# Mutations in an antibody Fv against human C1q subunit A

The target is the C1q domain of human complement C1q subcomponent subunit A: KDQPRPAFSAIRRNPPMGGNVVIFDTVITNQEEPYQNHSGRFVCTVPGYYYFTFQVLSQWEICLSIVSSSRGQVRRSLGFCDTTNKGLFQVVSGGMVLQLQQGDQVWVEKDPKKGHIYQGSEADSVFSGFLIFPSA

The starting antibody Fv, with heavy (H:) and light (L:) chains each numbered sequentially, is: VH: QVQLVQSGAEVKKPGASVKVSCKGSGYTLTNQLIHWVRQAPGQRLEWIGEIFFSRRLTRYNQKFKGRVTLTVDISASTAYMELSSLRSEDTAVYYCARFNPDNGVLDIWGQGTLVTVSS VL: DVVMTQSPLSLPVTPGEPASISCRSSQSLLLSDGIYLLNWYLQKPGQSPQLLIYGASNRASGVPDRFSGSGSGTDFTLKISRVEAEDVGVYYCMQLSPEMNTFGQGTKVEIK

Structure prediction before any mutation:
């Protein structure tokens, strides 16, 4: 008996500007299509334990959070930050395991007025996630 | 001593392109951000964009909307700025400058390259 | 974009007298670590800009102590305690930010 195995990786090429959700507009892998590239959100269909990670090429002070919502409640990681960057290009990364229920969403956030996330063809920023194992 | 030496003055017609060079000496540019700034006659300094030399990562002033391209030649320790579809209002002195991350400034400037756009 | 507004745009001075140049930004330049990326440059006739003040108040290496910078938030000032003949030129404030880097209009200082 096969169970769905949701998994995705998405990168940035020409994302919408502004807003607090970091949109990874270009799908590399989207098994079971859990990732919505227009909204930048992962949507859980199989309850279970998931790993999420991002690698974001950025400039300036920036904090990125992995954010989840469940039944209208929003939880944010404390933040994966570079608070000393004065304009160099650097990678900020983060990752965490989350236990999700059906319908829960996960995305990456930044303050839209802080930091600059690289946009272009010379380097990738990526957001990925996959089911480790389903829950009962 | 760190120096940035730019290519010489250019005269161009409207619609043409220009490519200005900026060569680093006294150290390698490998881990440097190089900024480009211009100054039209009697006008304020205007930021064009920046390039991280070793990774060729760029950020541009949106005013130039795809008309500017910043590149590098790593082996020659040289950065380039190419501006296409030239207009008379692009007549300016073009500068390259080194970004110093220790204090967040453009601390070393090239001597400037006059680009004149006339028919 | 962050707009930088300088005043005055022209500042005739008598040698030995003080001078003061104002720079206002359209939004706060304060970073999370308490630093302002607000710099002052002097462009002497025929030359490239040269750095005078960084971080709103720090003199660059080799800059005489008659130059001082101050300010916070959106309002910044460059002062010259006693103007000398070599101080003529155009003074620019500049801000660096994730959105864009911008300069003020410039203040032309000249001996009257």
């Amino acid at each position: 008996k096969d169970q769905p195995r949701p998994a995705f990786s998405a990168i940035r090429r020409n994302p919408p500007m502004g807003g607090n959700v970091v949109i990874f507009d270009t799908v590399i892998t989207n098994q079971e299509e859990p990732y919505q590239n227009h909204s930048g959100r992962f949507v859980c269909t199989v309850p279970g334990y998931y790993y999420f990670t991002f690698q974001v090429l950025s400039q300036w002070e920036i904090c990125l959070s992995i954010v989840s919502s469940s039944r209208g409640q929003v939880r944010r990681s404390l933040g994966f930050c570079d608070t000393t960057n004065k304009g160099l290009f650097q990678v900020v990364s983060g990752g965490m395991v989350l236990q999700l229920q059906q319908g829960d969403q996960v995305w990456v956030e930044k303050d839209p007025k802080k930091g600059h996330i690289y946009q272009g063809s010379e380097a990738d920023s990526v957001f990925s996630g996959f089911l480790i194992f389903p829950s009962a | 001593q760190v120096q940035l030496v730019q290519s010489g003055a250019e005269v161009k017609k409207p619609g043409a392109s220009v490519k200005v060079s900026c060569k680093g000496s006294g150290y390698t540019l490998t881990n440097q951000l190089i900024h480009w700034v211009r100054q039209a006659p009697g006008q304020r300094l205007e930021w064009i964009g920046e390039i991280f030399f070793s990774r060729r990562l760029t950020r541009y002033n949106q005013k130039f909307k795809g008309r500017v391209t910043l590149t590098v030649d790593i082996s020659a320790s040289t950065a380039y700025m190419e501006l296409s579809s030239l207009r008379s209002e692009d007549t300016a002195v073009y500068y390259c400058a080194r970004f110093n991350p220790d204090n967040g400034v453009l601390d070393i400037w090239g001597q400037g390259t006059l680009v004149t756009v006339s028919s | 974009d962050v707009v930088m507004t300088q005043s005055p745009l022209s500042l005739p001075v008598t040698p030995g007298e003080p001078a003061s140049i104002s720079c206002r930004s359209s939004q706060s330049l304060l970073l999370s670590d308490g630093i302002y990326l607000l710099n002052w440059y002097l462009q002497k006739p025929g030359q490239s800009p040269q750095l005078l003040i960084y971080g709103a108040s720090n003199r660059a290496s080799g800059v005489p102590d008659r130059f001082s910078g101050s300010g916070s938030g959106t309002d910044f000032t460059l002062k010259i305690s006693r103007v000398e003949a070599e101080d003529v030129g155009v003074y620019y404030c500049m801000q660096l930010s994730p959105e864009m880097n911008t300069f003020g209009q410039g203040t032309k200082v000249e001996i009257k």

All structures and effects on binding described here are computed predictions rather than measurements.

## H:F99Y

Once H:F99Y is introduced, the predicted interaction with the target strengthens. The original phenylalanine in CDR-H3 rests against target K86 (target residues carry no prefix). Tyrosine keeps that contact and adds a hydrogen bond to the K86 backbone. Although several other contacts shift, the likely benefit is a hydroxyl that anchors the target loop without giving up the ring's packing. This variant becomes the working design.

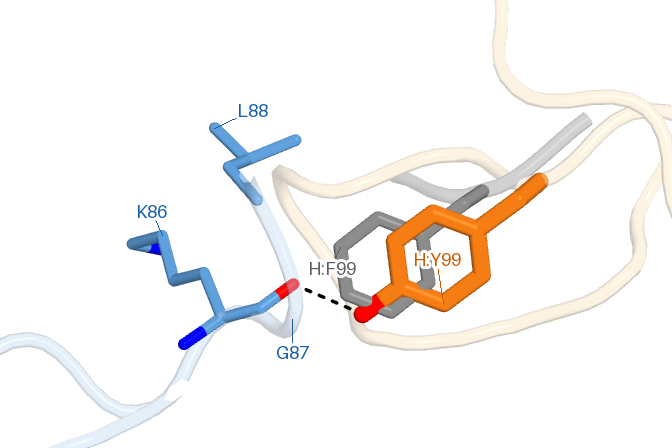
H:F99Y beside K86, G87 and L88, with the old side chain gray, the new one orange and target residues blue. Only one of the repeated predictions is pictured each time, with dashes for its possible hydrogen bonds; the text goes by what most predictions agree on, which may be fewer bonds.

## H:R59L/L:L96V

Against the target, the H:R59L/L:L96V variant is predicted to perform far worse than the working design. H:R59 in CDR-H2 otherwise hydrogen-bonds to Q59 and lies against H116, while L:L96 in CDR-L3 meets W60. Leucine cannot supply that hydrogen bond, and valine has a shorter reach. Either could matter, but the variant cannot be placed reliably on the target, and both mutations are dropped.

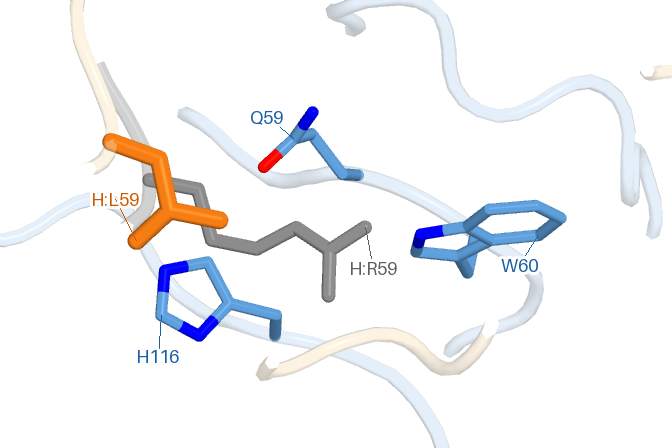
H:R59L with target Q59, W60 and H116.

## H:R56Q/L:L96F

With H:R56Q/L:L96F installed, the Fv is expected to bind about as well as the working design. Arginine and glutamine at H:56 in CDR-H2 both only graze Y118 and E122, and phenylalanine at L:96 meets W60 as leucine does. Elsewhere, backbone hydrogen bonds to K86 and H116 appear while packing at G115 and H116 is lost. These changes may offset each other, and neither mutation is kept.

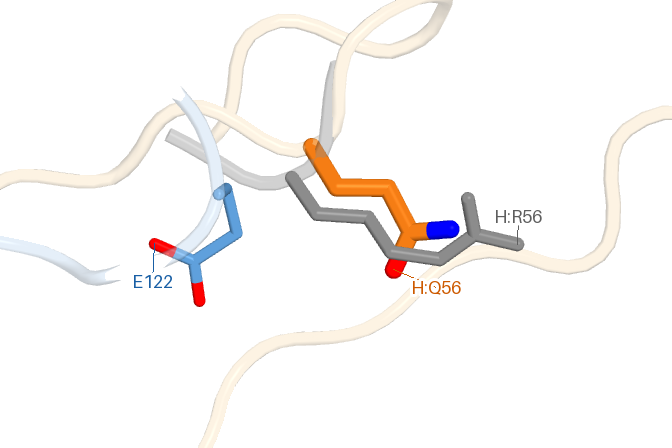
H:R56Q with target E122.

## H:L57R/H:R59T

For H:L57R/H:R59T, predicted binding goes down sharply. In the working design, H:L57 of CDR-H2 sits against target L57, F89 and Y118, a largely hydrophobic patch that probably suits a charged arginine poorly. Threonine at H:59 may also be too short to reach Q59 and H116. The modelled complex is too uncertain to separate these explanations, and the variant is discarded.

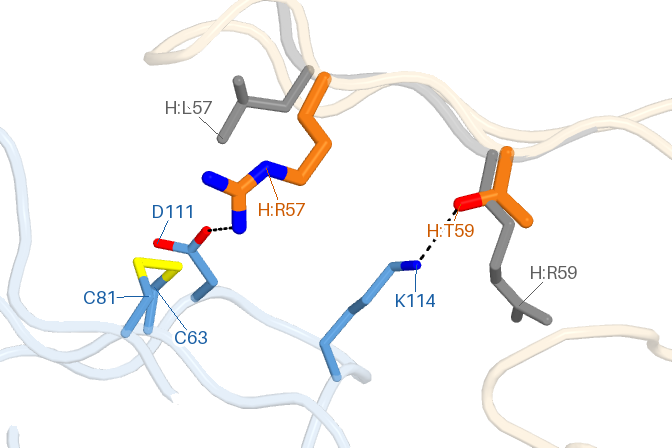
H:L57R/H:R59T, with the old binder laid onto the new pose, near target C63, C81, D111 and K114.

## H:R55H/L:L31D/L:S97V

Once H:R55H/L:L31D/L:S97V is introduced, the predicted interaction weakens greatly, leaving no dependable binding geometry. Beforehand, L:L31 in CDR-L1 lies against N85, H:R55 in CDR-H2 skims E122 and A123, and L:S97 in CDR-L3 skims W60. Removing a positive charge and adding a negative one may be unfavorable at a site bearing E61 and E122, although no single mutation can be blamed. None is kept.

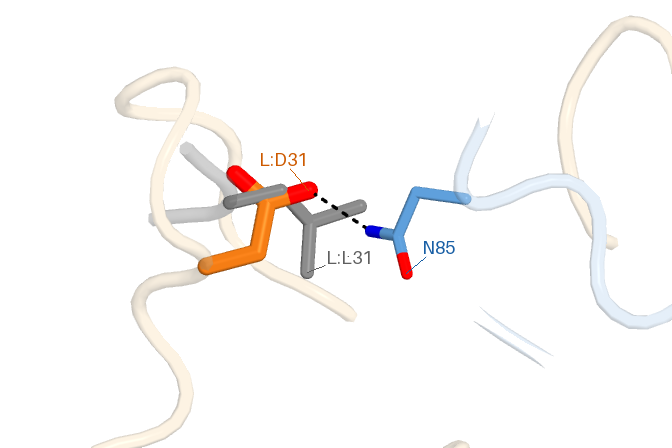
L:L31D with target N85.

## H:T58I/H:D102A/L:D33Y

The H:T58I/H:D102A/L:D33Y variant is predicted to perform worse against the target than the working design. The new CDR-L1 tyrosine hydrogen-bonds to T83 and lies against T83 and T84. However, H:58 in CDR-H2 loses its backbone hydrogen bond to Y118, and H:102 in CDR-H3 loses a marginal contact with K86. Some packing at H116 and L88 also disappears. The heavy-chain losses may outweigh the light-chain gains, and the working design stands.

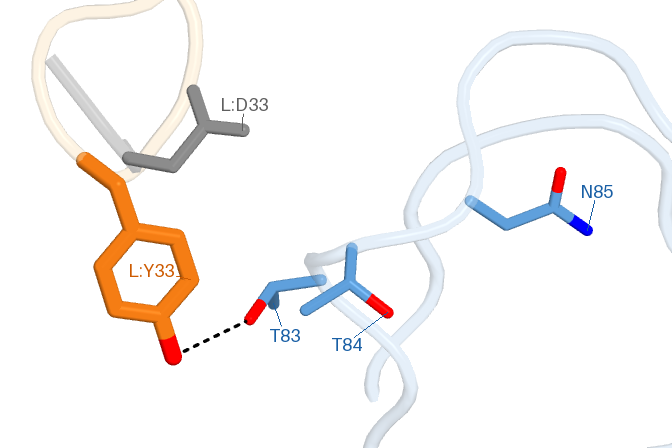
L:D33Y with target T83, T84 and N85.

## H:F52Y/H:P101S/L:I35T

With H:F52Y/H:P101S/L:I35T installed, the Fv is predicted to be a superior binder. H:Y52 in CDR-H2 preserves the aromatic contact with F89, and H:S101 in CDR-H3 still meets L88. In CDR-L1, L:T35 lightly touches K86, whereas isoleucine has no consistent partner. Nearby, L:D33 gains a salt bridge to K86, and H:L33 regains contact with L88. A more polar setting for the lysine may help, though this comparison cannot divide the credit. All three mutations are carried forward.

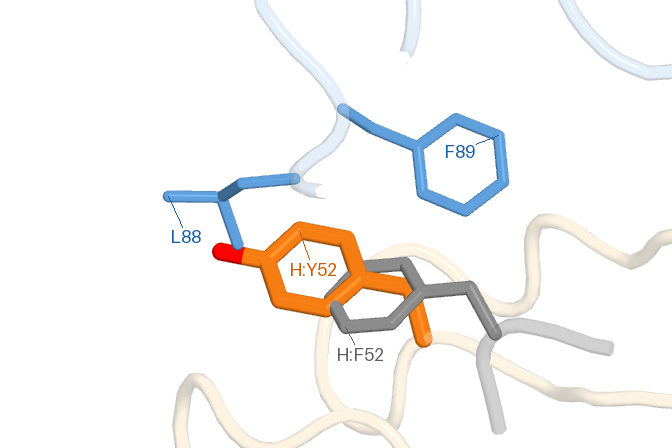
H:F52Y with target L88 and F89.

## H:R56G/L:L31Y

For H:R56G/L:L31Y, predicted binding goes up slightly. Leucine at L:31 contacts only K86, whereas tyrosine spreads across W60, E61, T84, N85 and K86 and hydrogen-bonds to the backbones of E61 and N85. Glycine at H:56 gives up a faint contact with E122 and may let CDR-H2 bend more freely. The gain is small for so much new contact and could come from either mutation. Both enter the working design.

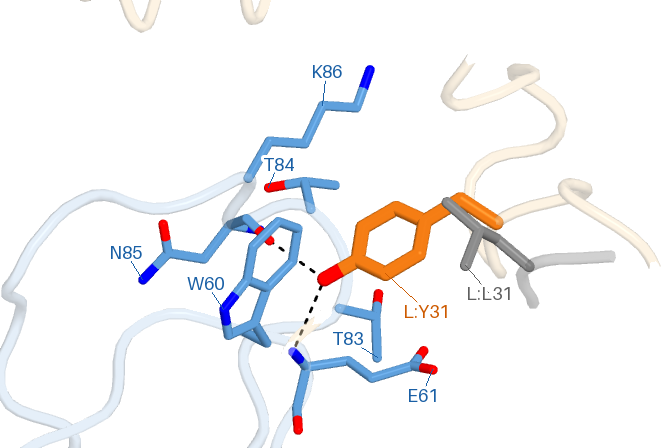
L:L31Y with target W60, E61 and T83 through K86.

## H:N31D/L:L96F/L:N101S

Once H:N31D/L:L96F/L:N101S is introduced, the modelled interaction weakens. Neither H:31 in CDR-H1 nor L:101 in CDR-L3 holds a lasting contact with the target before or after mutation. Phenylalanine at L:96 presses against W60, which leucine now only brushes. These contacts do not explain the decline, and the variant is set aside.

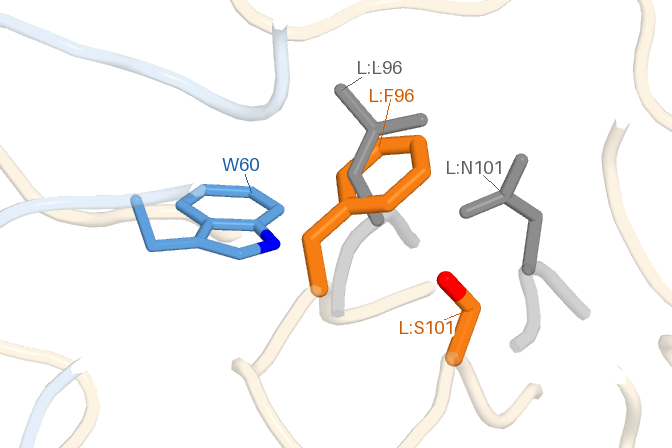
L:L96F/L:N101S with target W60.

## L:L96F

Against the target, L:L96F alone is predicted to perform worse than the working design. The ring again settles on W60, and contacts with E122 and L88 appear elsewhere, but L:S32 loses its hydrogen bond to the T83 backbone. Extra bulk may disturb the neighboring CDR-L1. Any such cost seems to depend on context, since the mutation is about neutral alongside H:R56Q in the earlier design. Leucine is retained.

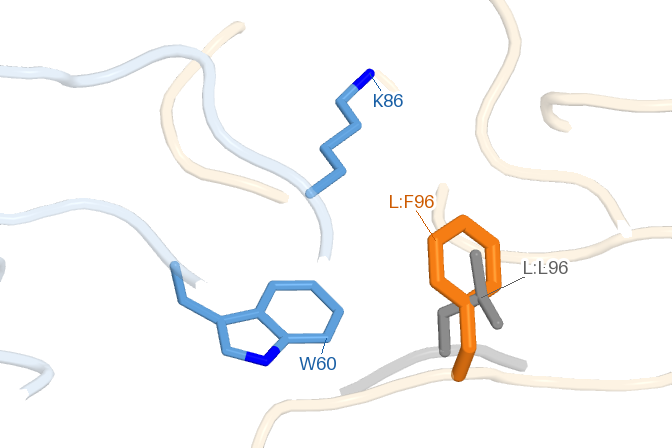
L:L96F with target W60 and K86.

## L:Y31S/L:L37E

With L:Y31S/L:L37E installed, the Fv is expected to be a far inferior binder, and its position on the target becomes uncertain. Both original CDR-L1 side chains lie against K86. Serine cannot cover the tyrosine's broad footprint, and glutamate puts a charge in place of a nonpolar contact. Although an acid might seem to suit lysine, L:37 may instead need to cushion its hydrocarbon stem. Neither mutation is kept.

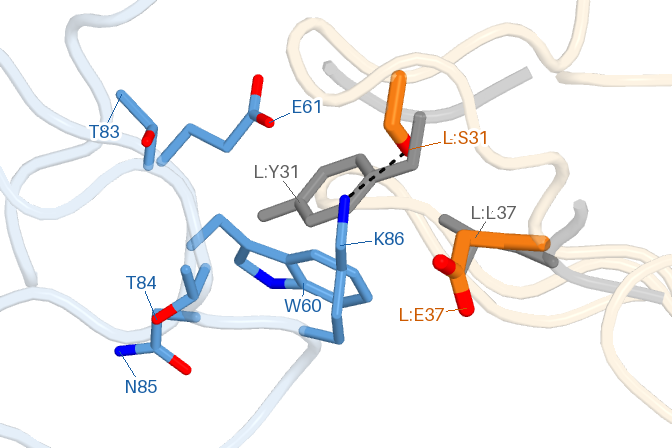
L:Y31S/L:L37E with target W60, E61 and T83 through K86.

## L:Y31L

For the reversion L:Y31L, predicted binding stays about level. Leucine contacts only N85, and L:D33 trades its K86 salt bridge for a hydrogen bond to N85, while H:T58 gains one to E122. Such rearrangements may compensate for the missing ring. The tyrosine's extensive contacts thus appear to add little, and the slight gain from H:R56G/L:L31Y cannot safely be assigned to it. The working design keeps tyrosine.

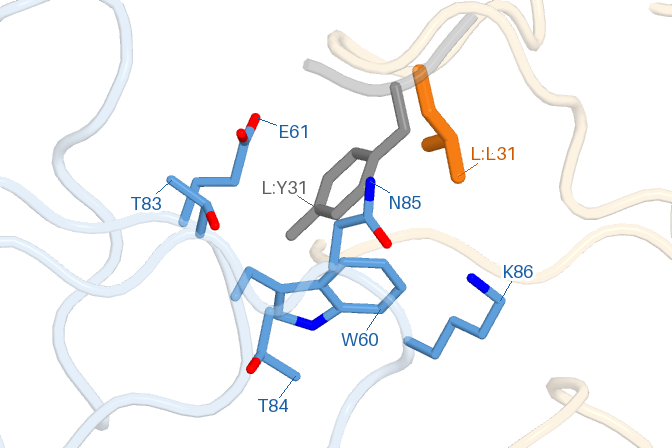
L:Y31L with target W60, E61 and T83 through K86.

## H:E50N/H:L57V/L:L37Q

Once H:E50N/H:L57V/L:L37Q is introduced, the predicted interaction weakens severely, and no trustworthy complex emerges. In the working design, H:E50 of CDR-H2 hydrogen-bonds to Q59, H:L57 rests on F89, E122 and A123, and L:L37 flanks K86. The variant neutralizes the first, shortens the second and makes the third polar, plausibly loosening both chains at once. The individual costs are unknown, and all three mutations are dropped.

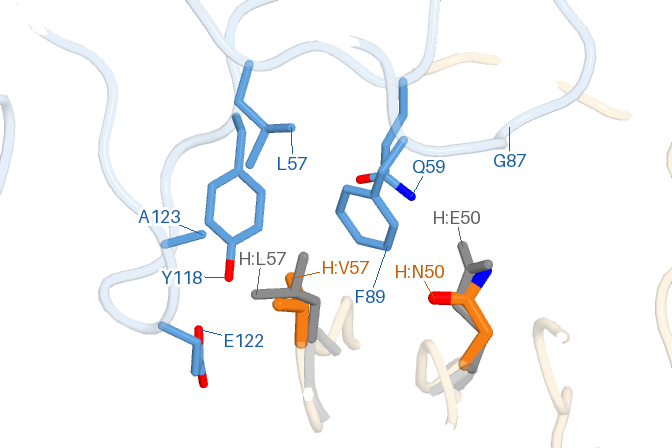
H:E50N/H:L57V with target L57, Q59, F89, Y118, E122 and A123.

## L:T35I

The L:T35I reversion is predicted to perform worse against the target than the working design. Threonine here now hydrogen-bonds to K86, whereas isoleucine can only lean against it. The bond from H:E50 to Q59 also disappears, and new contacts, including a salt bridge from H:R55 to D124, apparently do not compensate. This single mutation supports a contribution from the threonine, probably through its hydroxyl, and L:T35 stays.

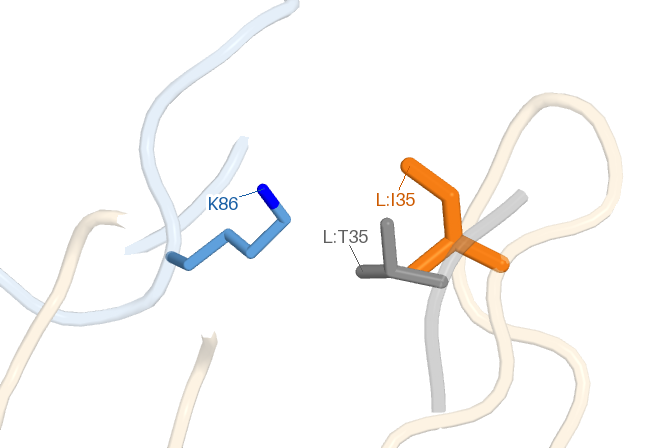
L:T35I with target K86.

## H:R55N

With H:R55N installed, the Fv is predicted to be an inferior binder. Arginine only grazes E122 and A123, and asparagine makes no persistent target contact. In the light chain, L:Y31 loses packing against E61 and L:S32 loses its bond to T83. Because opposite charges attract without close packing, arginine near E122 may matter more than its slight contact suggests. It is retained.

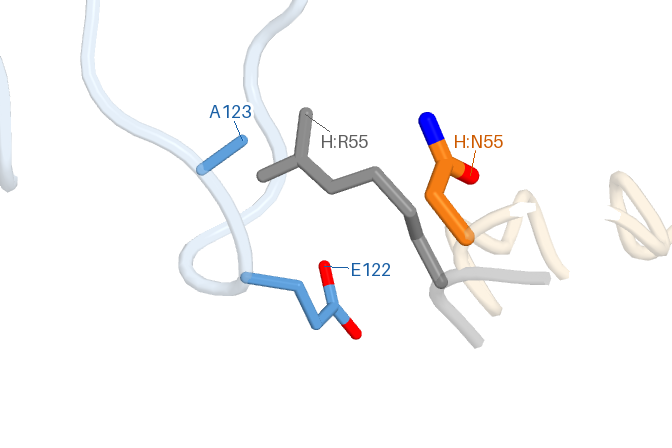
H:R55N with target E122 and A123.

## H:R55V

For H:R55V, predicted binding goes down. Valine also fails to engage the target, and this time no contact is lost elsewhere, while H:T58 and L:P98 gain contacts with E122 and H116, respectively. Since a polar and a nonpolar replacement both fall short, the likeliest common cause is loss of arginine's charge or reach. The working design is unchanged.

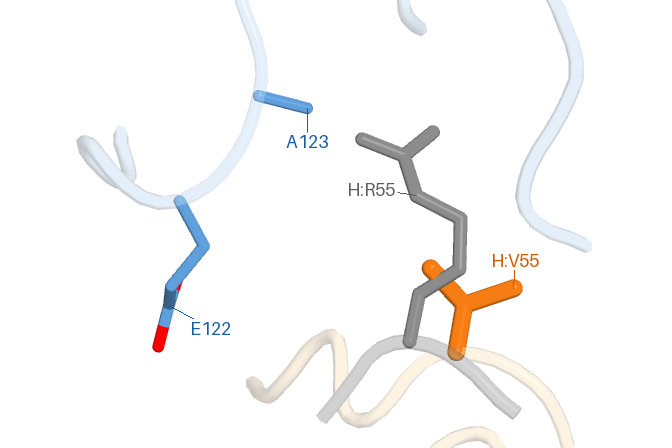
H:R55V with target E122 and A123.

## L:S97V

Once L:S97V is introduced, the computed interaction weakens. Serine's glancing contact with W60 vanishes. Across the interface, H:L33 moves from L88 and F89 to G87, and H:L57 loses contact with E122. The branched valine may alter CDR-L3 enough to shift how the heavy chain sits, and serine is kept.

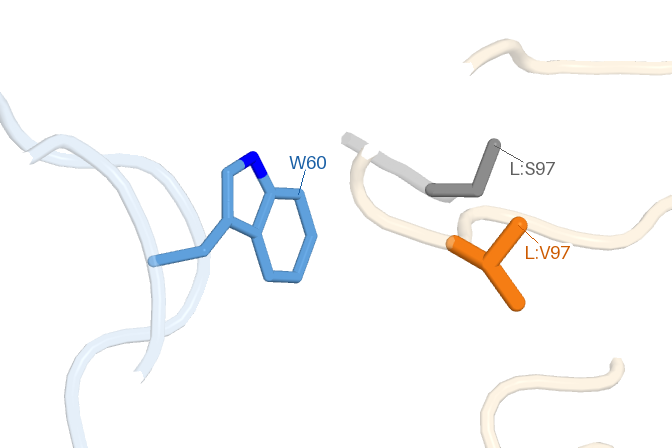
L:S97V with target W60.

## H:F52Y/H:R56G/H:F99Y/H:P101S/L:L31Y/L:I35T

The best design overall combines these six mutations: VH: QVQLVQSGAEVKKPGASVKVSCKGSGYTLTNQLIHWVRQAPGQRLEWIGEIYFSRGLTRYNQKFKGRVTLTVDISASTAYMELSSLRSEDTAVYYCARYNSDNGVLDIWGQGTLVTVSS VL: DVVMTQSPLSLPVTPGEPASISCRSSQSLLYSDGTYLLNWYLQKPGQSPQLLIYGASNRASGVPDRFSGSGSGTDFTLKISRVEAEDVGVYYCMQLSPEMNTFGQGTKVEIK

It is predicted to bind far better than the starting Fv, although confidence in its modelled interface is only moderate.

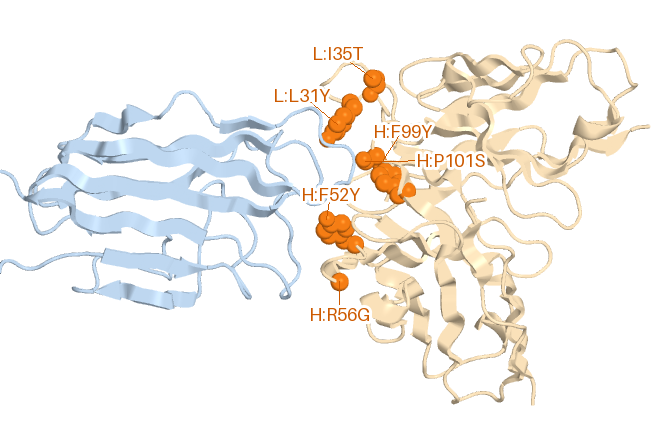
The whole final complex, with the target pale blue, the binder pale orange and side chains that differ from the start as orange spheres.

## What the target wants from a binder

The predictions favor surrounding target K86 with both packing and polar partners. The best-supported choices are tyrosine at H:99, which bonds to the lysine's backbone, and threonine at L:35, since each outperforms a less polar counterpart in a single-mutation comparison. Aspartate at L:33 supplies a salt bridge and leucine at L:37 a nonpolar flank. At L:31, tyrosine and leucine serve about equally, so more contacts need not mean better predicted binding.

Around L88 and F89, the favored design presents leucines at H:33 and H:57, an aromatic ring at H:52 and a small residue at H:101. H:E50 bonds to Q59, the H:T58 backbone bonds to Y118, and L:P98 rests on W60, though none of these roles is tested in isolation. At the margins, the predictions prefer arginine at H:55 near E122 and serine at L:97, despite their faint contacts.

The predictions argue against shorter neutral residues at H:55, valine at L:97 and, in the later design, phenylalanine at L:96. Every variant that replaces H:E50, H:L57, H:R59 or L:L37, or puts a small polar residue at L:31, fares far worse. Each of these carries several mutations, so the positions are best treated cautiously as a group, with none shown to be individually essential.